Client: The target is a phage protein from Peptostreptococcus, possibly just one domain, and an antibody Fv is modelled against a mostly helical site on it.

Target: MAKKNVEKKENEAVQERVEELYDKQDFIDNAKELGYERYIVVGALFDCDKDRLSKKELDNLVNKFLRK

Starting Fv: VH: EVQLQESGPSLVKPSQTLSLTCSVTGDSITSGIWNWIRKFPGNKLEYMGYIYSPRSIAYNPSLESRISITRDTSKNQYYLQLNSVTTEDTATYFCARLPLSGKTDYWGQGTTLTVSS VL: QAVVTQESALTTSPGETVTLTCRSSTGAVTRRYFINWVQEKPDHLFTGLIGGTSNRVPGVPARFSGSLIGDKAALTITGAQTEDEAIYFCALLYDDVFVFGGGTKLTVL

This is the structural model for those sequences.
Amino acid sequence: MAKKNVEKKENEAVQERVEELYDKQDFIDNAKELGYERYIVVGALFDCDKDRLSKKELDNLVNKFLRK
Amino acid sequence: EVQLQESGPSLVKPSQTLSLTCSVTGDSITSGIWNWIRKFPGNKLEYMGYIYSPRSIAYNPSLESRISITRDTSKNQYYLQLNSVTTEDTATYFCARLPLSGKTDYWGQGTTLTVSS
Amino acid sequence: QAVVTQESALTTSPGETVTLTCRSSTGAVTRRYFINWVQEKPDHLFTGLIGGTSNRVPGVPARFSGSLIGDKAALTITGAQTEDEAIYFCALLYDDVFVFGGGTKLTVL
């Protein structure tokens, strides 16, 4: 049966989506469009060593900052 | 150790502009979100706004027509300007760096401003 | 504008557990409001306790904990100490601006 393959392909497609990188300031400037408060994005990026991040990396930092 | 200290006048007349300075030592002002908060008689706090960078400034909407927050990285200072003050602006003003990602907060000692003729 | 509401005063005794609450006029308080708790002692001595719902500020005693209880944010002091007598403020982040509650005066007798 191929039912598990469909779920696996959907997950792989999500993981294989292009990870475009953005500067920290780009995320800060566009925080509201990303569904975040700007203050939260600034706080989440405060200790980040990277100059450029993917959206997934930002989302992970925000979750950590908010203790989720 | 990071320290914040407010400085400015203790008395301002109605309709004048309040200007306060926060001097920061022990860390660079480019490393943080720098806030202004005031405490009114009767123990109410009002968040006034923050500066992170010249592009990332936010103001309490109730003050937005009168407030300006700026910084000078060469002096490691940030500033509050509040135009057209009234007696309702009488308060103790604090500069602060609020908690960020497991970092300790820092508050100035506060500076009391009286608005009176 | 959102109104943030706290108990005006609470009384406890050394060793007791006390919980302070923080309610929003806009609805349930969730983690996205970046709930802060700050303590004020005489004279104008402010100390952050919680920065983000339950994230204790470094150096704050473990007896202080932050949480969400029902629709409210909560600060719990487990085993209150006499030096915990203070005013406690919560702040919620709305549209890039914090809104403070009215403060809770905690008396420890």

Consultant: The structures and binding effects here all come from computation, not experiment. Numbering runs sequentially along each chain. I mark binder residues VH or VL; unmarked ones like Y39 are the target's. The site combines hydrophobic Y39, I40, V42, F46 and F65 with charged D29, E37 and R38.

Client: Could VH S to G at position 101, with K to H at 103, boost binding?

Consultant: Yes, predicted binding improves, and both changes carry forward. VH H103 keeps the lysine's contact with F46 and adds a hydrogen bond to D47, while VH G101 largely gives up F65. Histidine may suit that mixed aromatic and acidic patch, but neither change is tested alone.

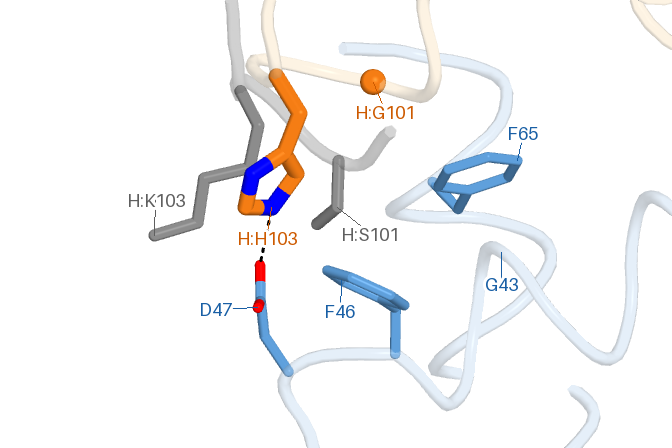
VH S to G at 101 and K to H at 103 near F46, D47 and F65, with old side chains gray, new ones orange and target residues blue. Here and below, any dashes link polar atoms that lie close in one sampled model; a bond that most other predictions lack is treated as absent in the text.

Client: Is this round neutral: VH I to G at position 33 and L to W at 98, with VL R to Q at 31 and D to Q at 96?

Consultant: No, it is predicted to be very detrimental. The variant cannot be placed reliably, so its contacts are unknown. Previously, VH I33 rested on Y39 and V42, VL R31 bonded to the backbone of L66 and R67, and VL D96 formed a salt bridge with R38. Losing these together could explain it.

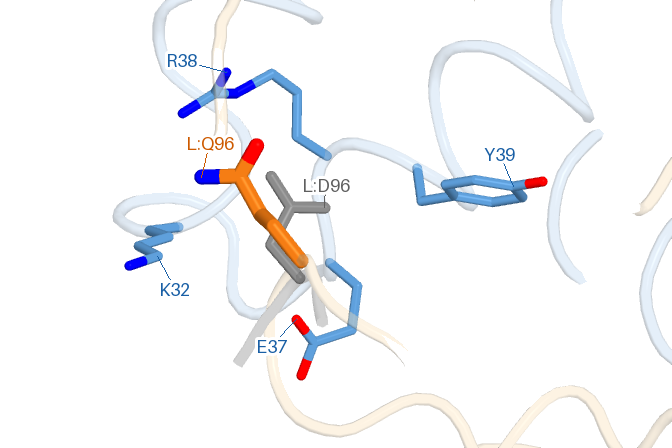
VL D to Q at 96 near E37, R38 and Y39, superimposed on the earlier design's pose.

Client: Would VH Y to L at position 50, with VL Y to K at 94, D to Y at 95 and F to W at 98, bind better or worse than the best design so far?

Consultant: Far worse, by prediction. VH L50 and VL W98 still meet Y39, but VL F34 loses it, and VH I57 loses its backbone hydrogen bond to R38. Resizing the side chains around Y39 may disturb their neighbours.

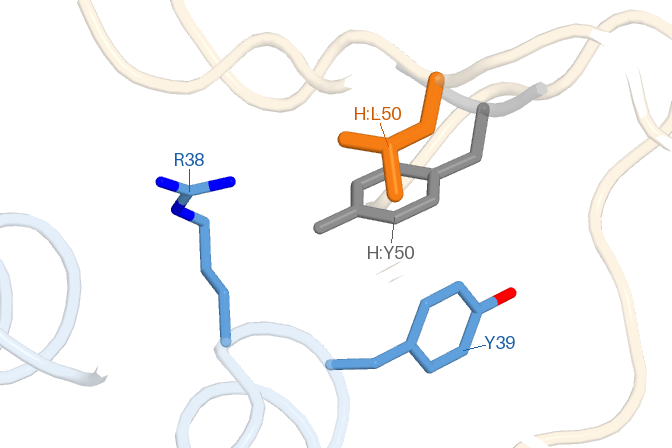
VH Y to L at 50 beside R38 and Y39.

Client: Tell me if binding suffers from VH I to V at position 33 and R to K at 55, plus VL F to Y at 34 and F to L at 98.

Consultant: Yes, modelled binding is compromised. VH K55 trades the D29 salt bridge for a backbone hydrogen bond to R38, and VL L98 only grazes Y39, where the ring sat snugly. New backbone bonds to K68 apparently don't compensate.

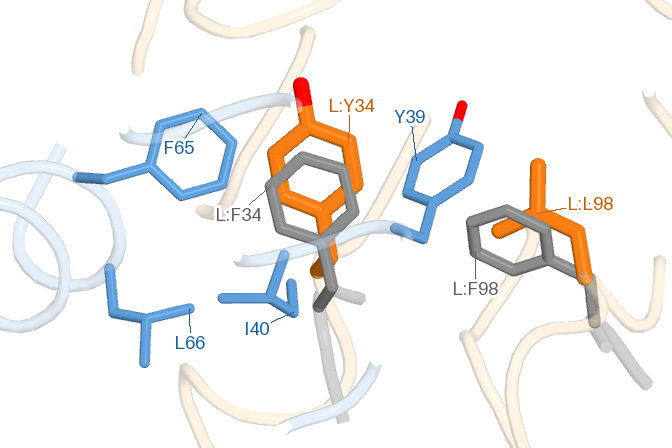
VL F to Y at 34 and F to L at 98 near Y39, I40 and F65.

Client: Choose a label for VH S to T at position 56: beneficial, detrimental or neutral.

Consultant: Beneficial in the predictions, and it is kept. Serine lay against R38; threonine does too, while also meeting I28 and hydrogen bonding to Q25. Its extra methyl probably adds packing and helps orient the hydroxyl.

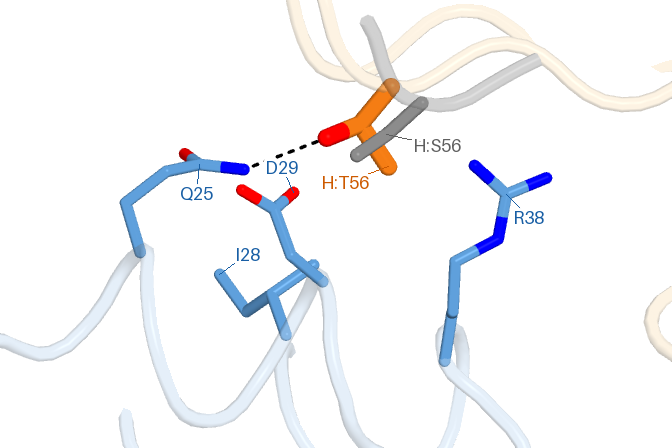
VH S to T at 56 among Q25, I28 and R38.

Client: Could VH A to G at position 58 and L to K at 98, with VL L to M at 93 and D to N at 95, strengthen binding?

Consultant: No, expected binding falls sharply. VL M93 retains leucine's contacts, but VL N95 loses the backbone bond to E37, and VH H103 its bond to D47. VH K98 now presses on Y39, possibly burying a charge at a cost.

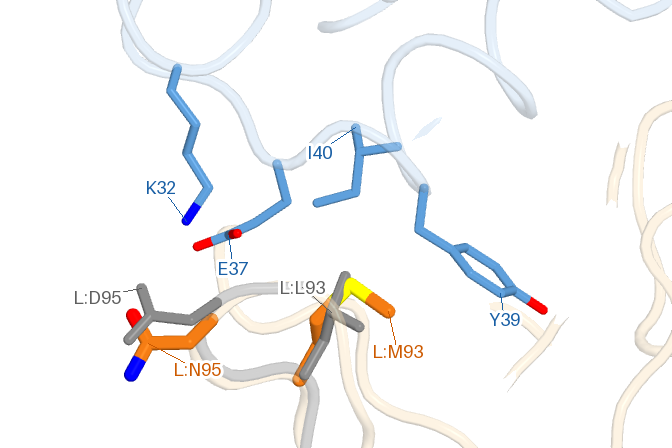
VL L to M at 93 and D to N at 95 near E37, Y39 and I40.

Client: Is VL F to L at position 34 neutral?

Consultant: Yes, it is computed as neutral and isn't adopted. Leucine holds Y39 and F65 but lets go of I40, so a ring seems dispensable here.

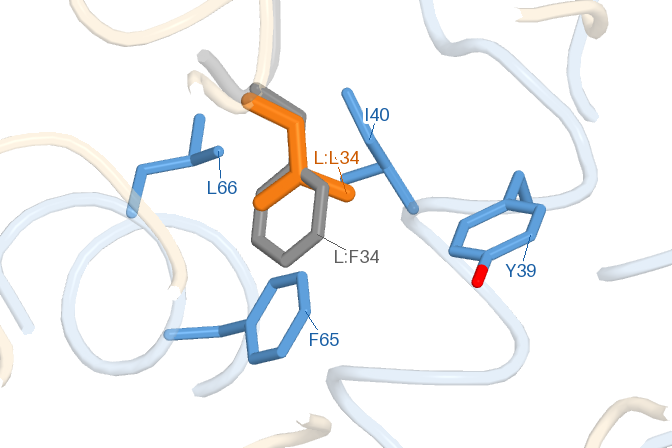
VL F to L at 34 beside Y39, I40 and F65.

Client: Would VH N to S at position 35, with P to R at 99, bind better or worse?

Consultant: Much worse, the predictions say. Both original residues only brush Y39, yet with them replaced, VH L100 loses Y39 and G43. The harm may be indirect, through altered loop shape.

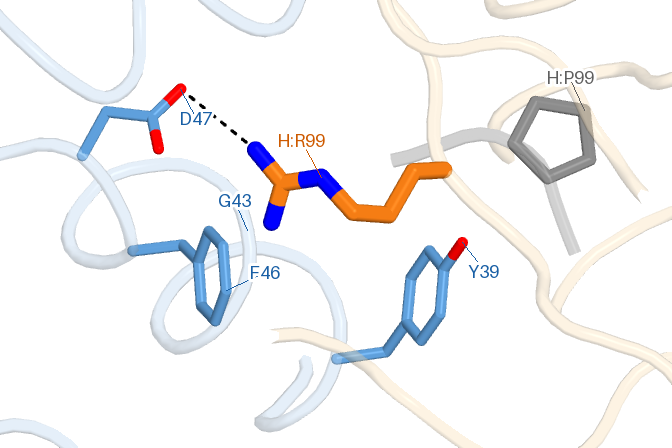
VH P to R at 99 near Y39, G43 and F46.

Client: Tell me if VH N to F at position 35 and T to E at 56, with VL N to Q at 55 and D to E at 96, compromises binding.

Consultant: It does weaken predicted binding. VH F35 gains packing against Y39 and VH E56 a salt bridge to R38, but VL E96 loses its own bridge to R38, and VL Q55 the backbone bond to K68. VH E56 also approaches D29, which may repel it.

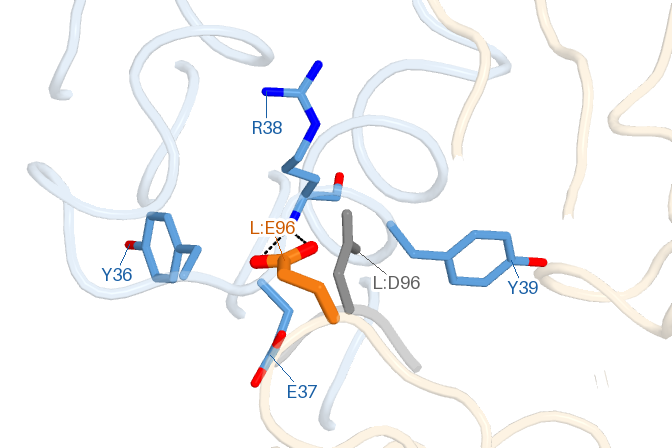
VL D to E at 96 beside E37, R38 and Y39.

Client: How would you label VH L to P at position 100?

Consultant: Detrimental, as modelled. Leucine spans Y39, G43, F46 and F65; proline keeps only Y39 and G43. It probably lacks the reach to cover the phenylalanines, and it constrains the backbone.

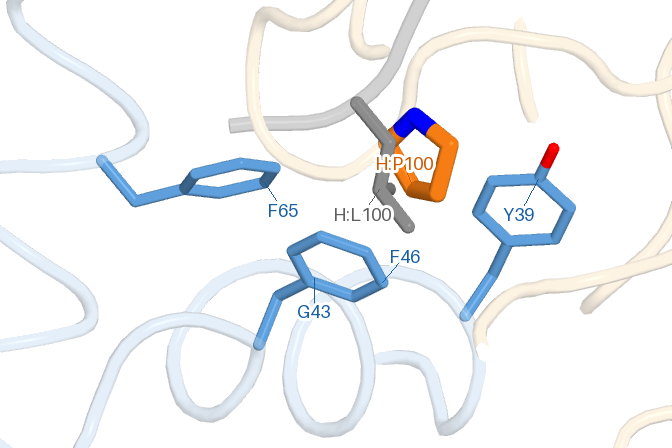
VH L to P at 100 among Y39, G43, F46 and F65.

Client: Could VL N to D at position 55 boost binding?

Consultant: No, predicted binding stays level, and the change is left behind. Aspartate still lies against K68, but the backbone bond goes and no salt bridge appears. A nearby opposite charge doesn't guarantee a gain.

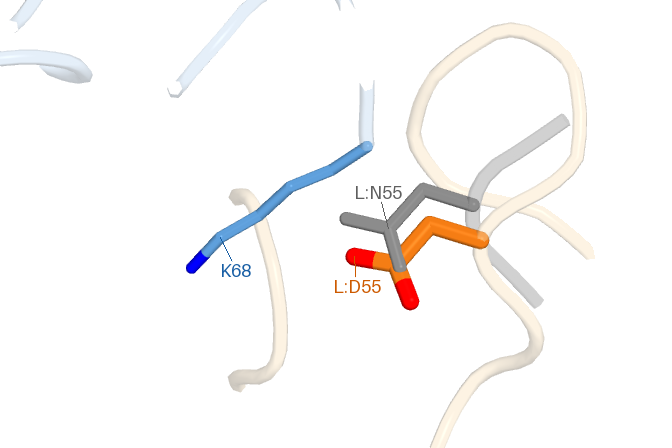
VL N to D at 55 beside K68.

Client: Is VH L to F at position 100, with VL F to I at 34, neutral?

Consultant: Yes, neutral by prediction, so neither is kept. Both positions lose Y39 but retain their other hydrophobic partners, including F65. This patch seems to accept several bulky nonpolar shapes.

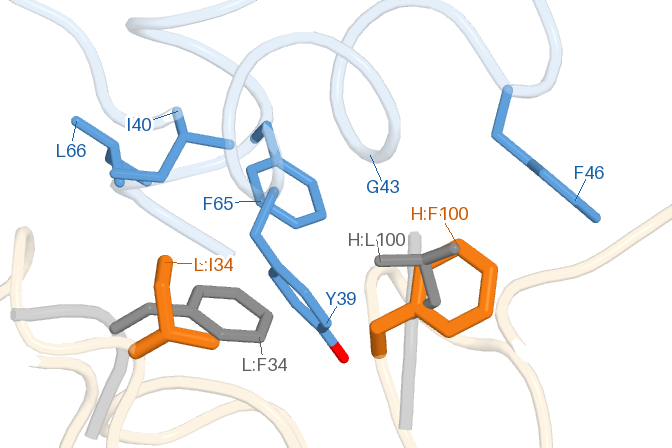
VH L to F at 100 and VL F to I at 34 near I40, F46 and F65.

Client: Would VL G to R at position 52, S to K at 54, L to W at 93 and F to Q at 98 fare better or worse?

Consultant: Computed binding is far worse. VL R52 gains F65 and K68, but VL K54 loses a bond to K68's backbone, VL W93 loses E37 and I40, and VL Q98 leaves Y39. VH Y50 and VH L100 also lose Y39, suggesting that the pocket around it comes apart.

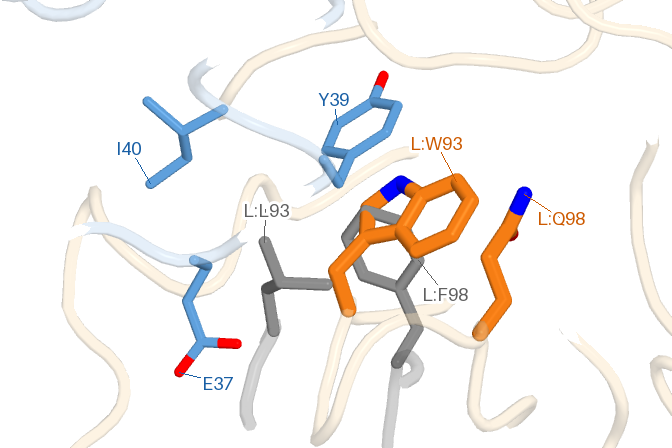
VL L to W at 93 and F to Q at 98 near E37, Y39 and I40.

Client: Tell me if VH P to E at position 54, with L to F at 100, compromises binding.

Consultant: No, expected binding is about the same, and the best design so far stands. Neither residue at VH 54 makes lasting target contact. VH F100 drops Y39 and G43 but covers F46 and F65, the pair proline missed, so that pair probably matters more here.

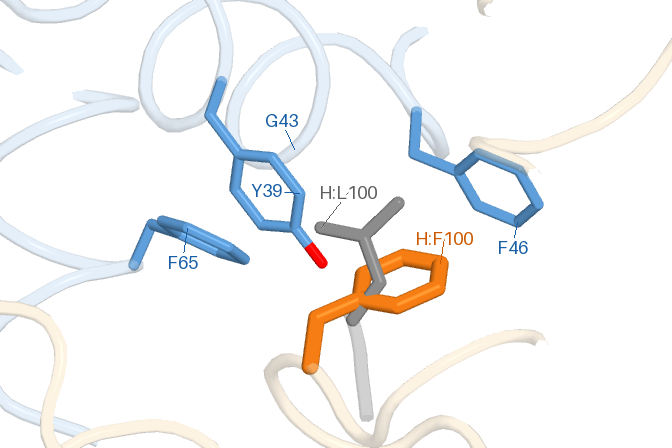
VH L to F at 100 among Y39, G43, F46 and F65.

Client: Which label fits VH S to I at position 31 and R to I at 55, with VL S to Y at 54 and F to Y at 98?

Consultant: Detrimental, in the model. VH I31 settles against F46 and VL Y98 keeps Y39, but VH I55 cannot form the D29 salt bridge. VL Y54 and VL R31 also lose hydrogen bonds to the target's C-terminal backbone. The polar losses may outweigh the added packing.

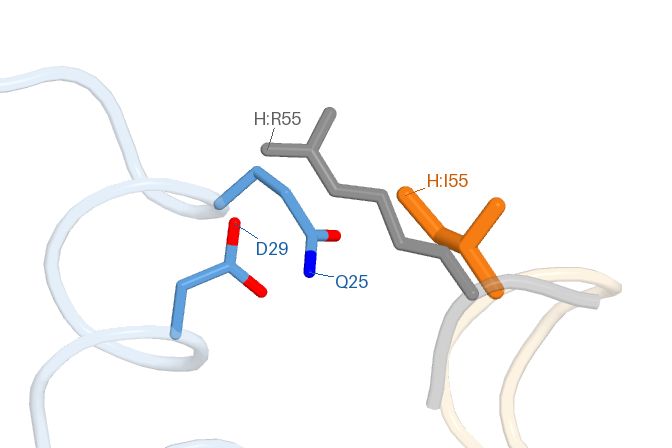
VH R to I at 55 beside Q25 and D29.

Client: Could VL N to S at position 55 improve binding?

Consultant: No, it is predicted to stay level, so asparagine remains. Serine likewise touches K68 and bonds to its backbone, apparently an even exchange.

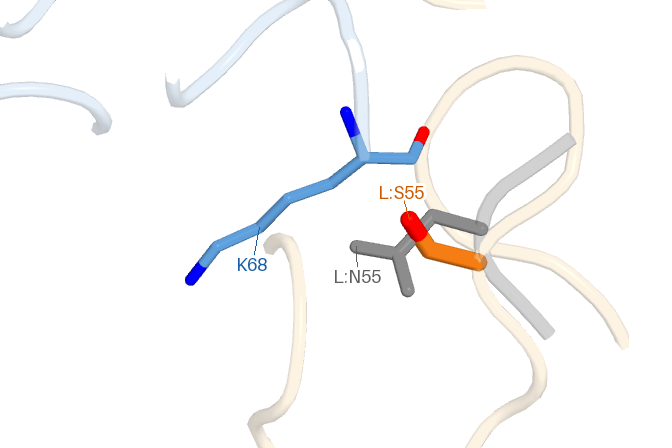
VL N to S at 55 beside K68.

Client: Is this round neutral: VH S to N at position 53, P to E at 54 and G to P at 102, with VL F to Y at 34?

Consultant: No, it is predicted to be beneficial, and all the changes are kept. VH N53 gains a hydrogen bond to Q25, while VH E54 stays off the target. VH P102 now skims D47 and may stiffen its loop. VL Y34 holds I40 and F65 but loses Y39, and some VL hydrogen bonds disappear elsewhere. No single change can take the credit.

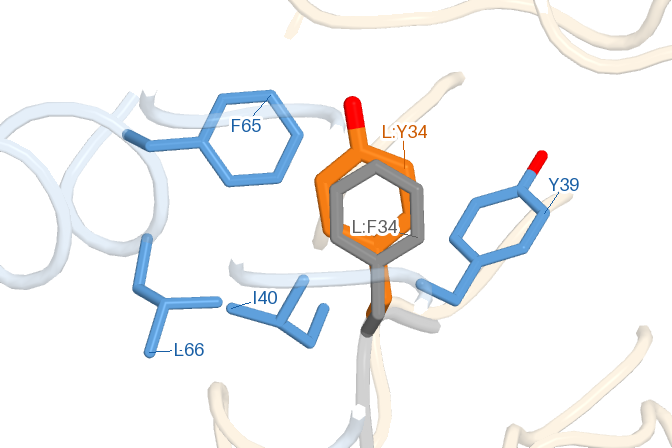
VL F to Y at 34 beside Y39, I40 and F65.

Client: Which design is best overall?

Consultant: That one, with a confidently modelled interface and predicted binding far better than the start. It carries VH N53, VH E54, VH T56, VH G101, VH P102, VH H103 and VL Y34.

Final Fv: VH: EVQLQESGPSLVKPSQTLSLTCSVTGDSITSGIWNWIRKFPGNKLEYMGYIYNERTIAYNPSLESRISITRDTSKNQYYLQLNSVTTEDTATYFCARLPLGPHTDYWGQGTTLTVSS VL: QAVVTQESALTTSPGETVTLTCRSSTGAVTRRYYINWVQEKPDHLFTGLIGGTSNRVPGVPARFSGSLIGDKAALTITGAQTEDEAIYFCALLYDDVFVFGGGTKLTVL

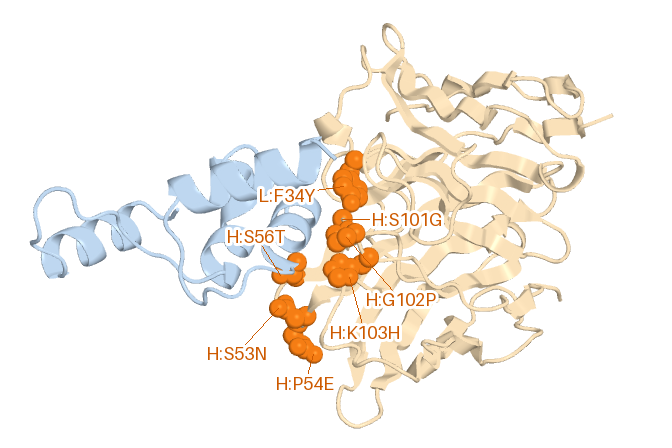
The whole final complex, target pale blue and binder pale orange, with side chains that differ from the start as orange spheres.

Client: What does this target want from a binder?

Consultant: The predictions favor a hydrophobic enclosure for Y39, built from VH I33, VH Y50, VL L93 and VL F98, and a bulky nonpolar residue at VH 100 reaching F46 and F65. Around that core, they favor salt bridges from VH R55 to D29 and VL D96 to R38, plus hydrogen bonds from VH T56 and VH N53 to Q25 and from VH H103 to D47. Among the gains, only the threonine is isolated.

VL 34 appears to tolerate various hydrophobic or aromatic side chains, and VL 55 small polar ones. The predictions disfavor proline at VH 100 and, judging from combined changes, reshaping the Y39 pocket, breaking either salt bridge, or putting positive charges at VH 98 or 99.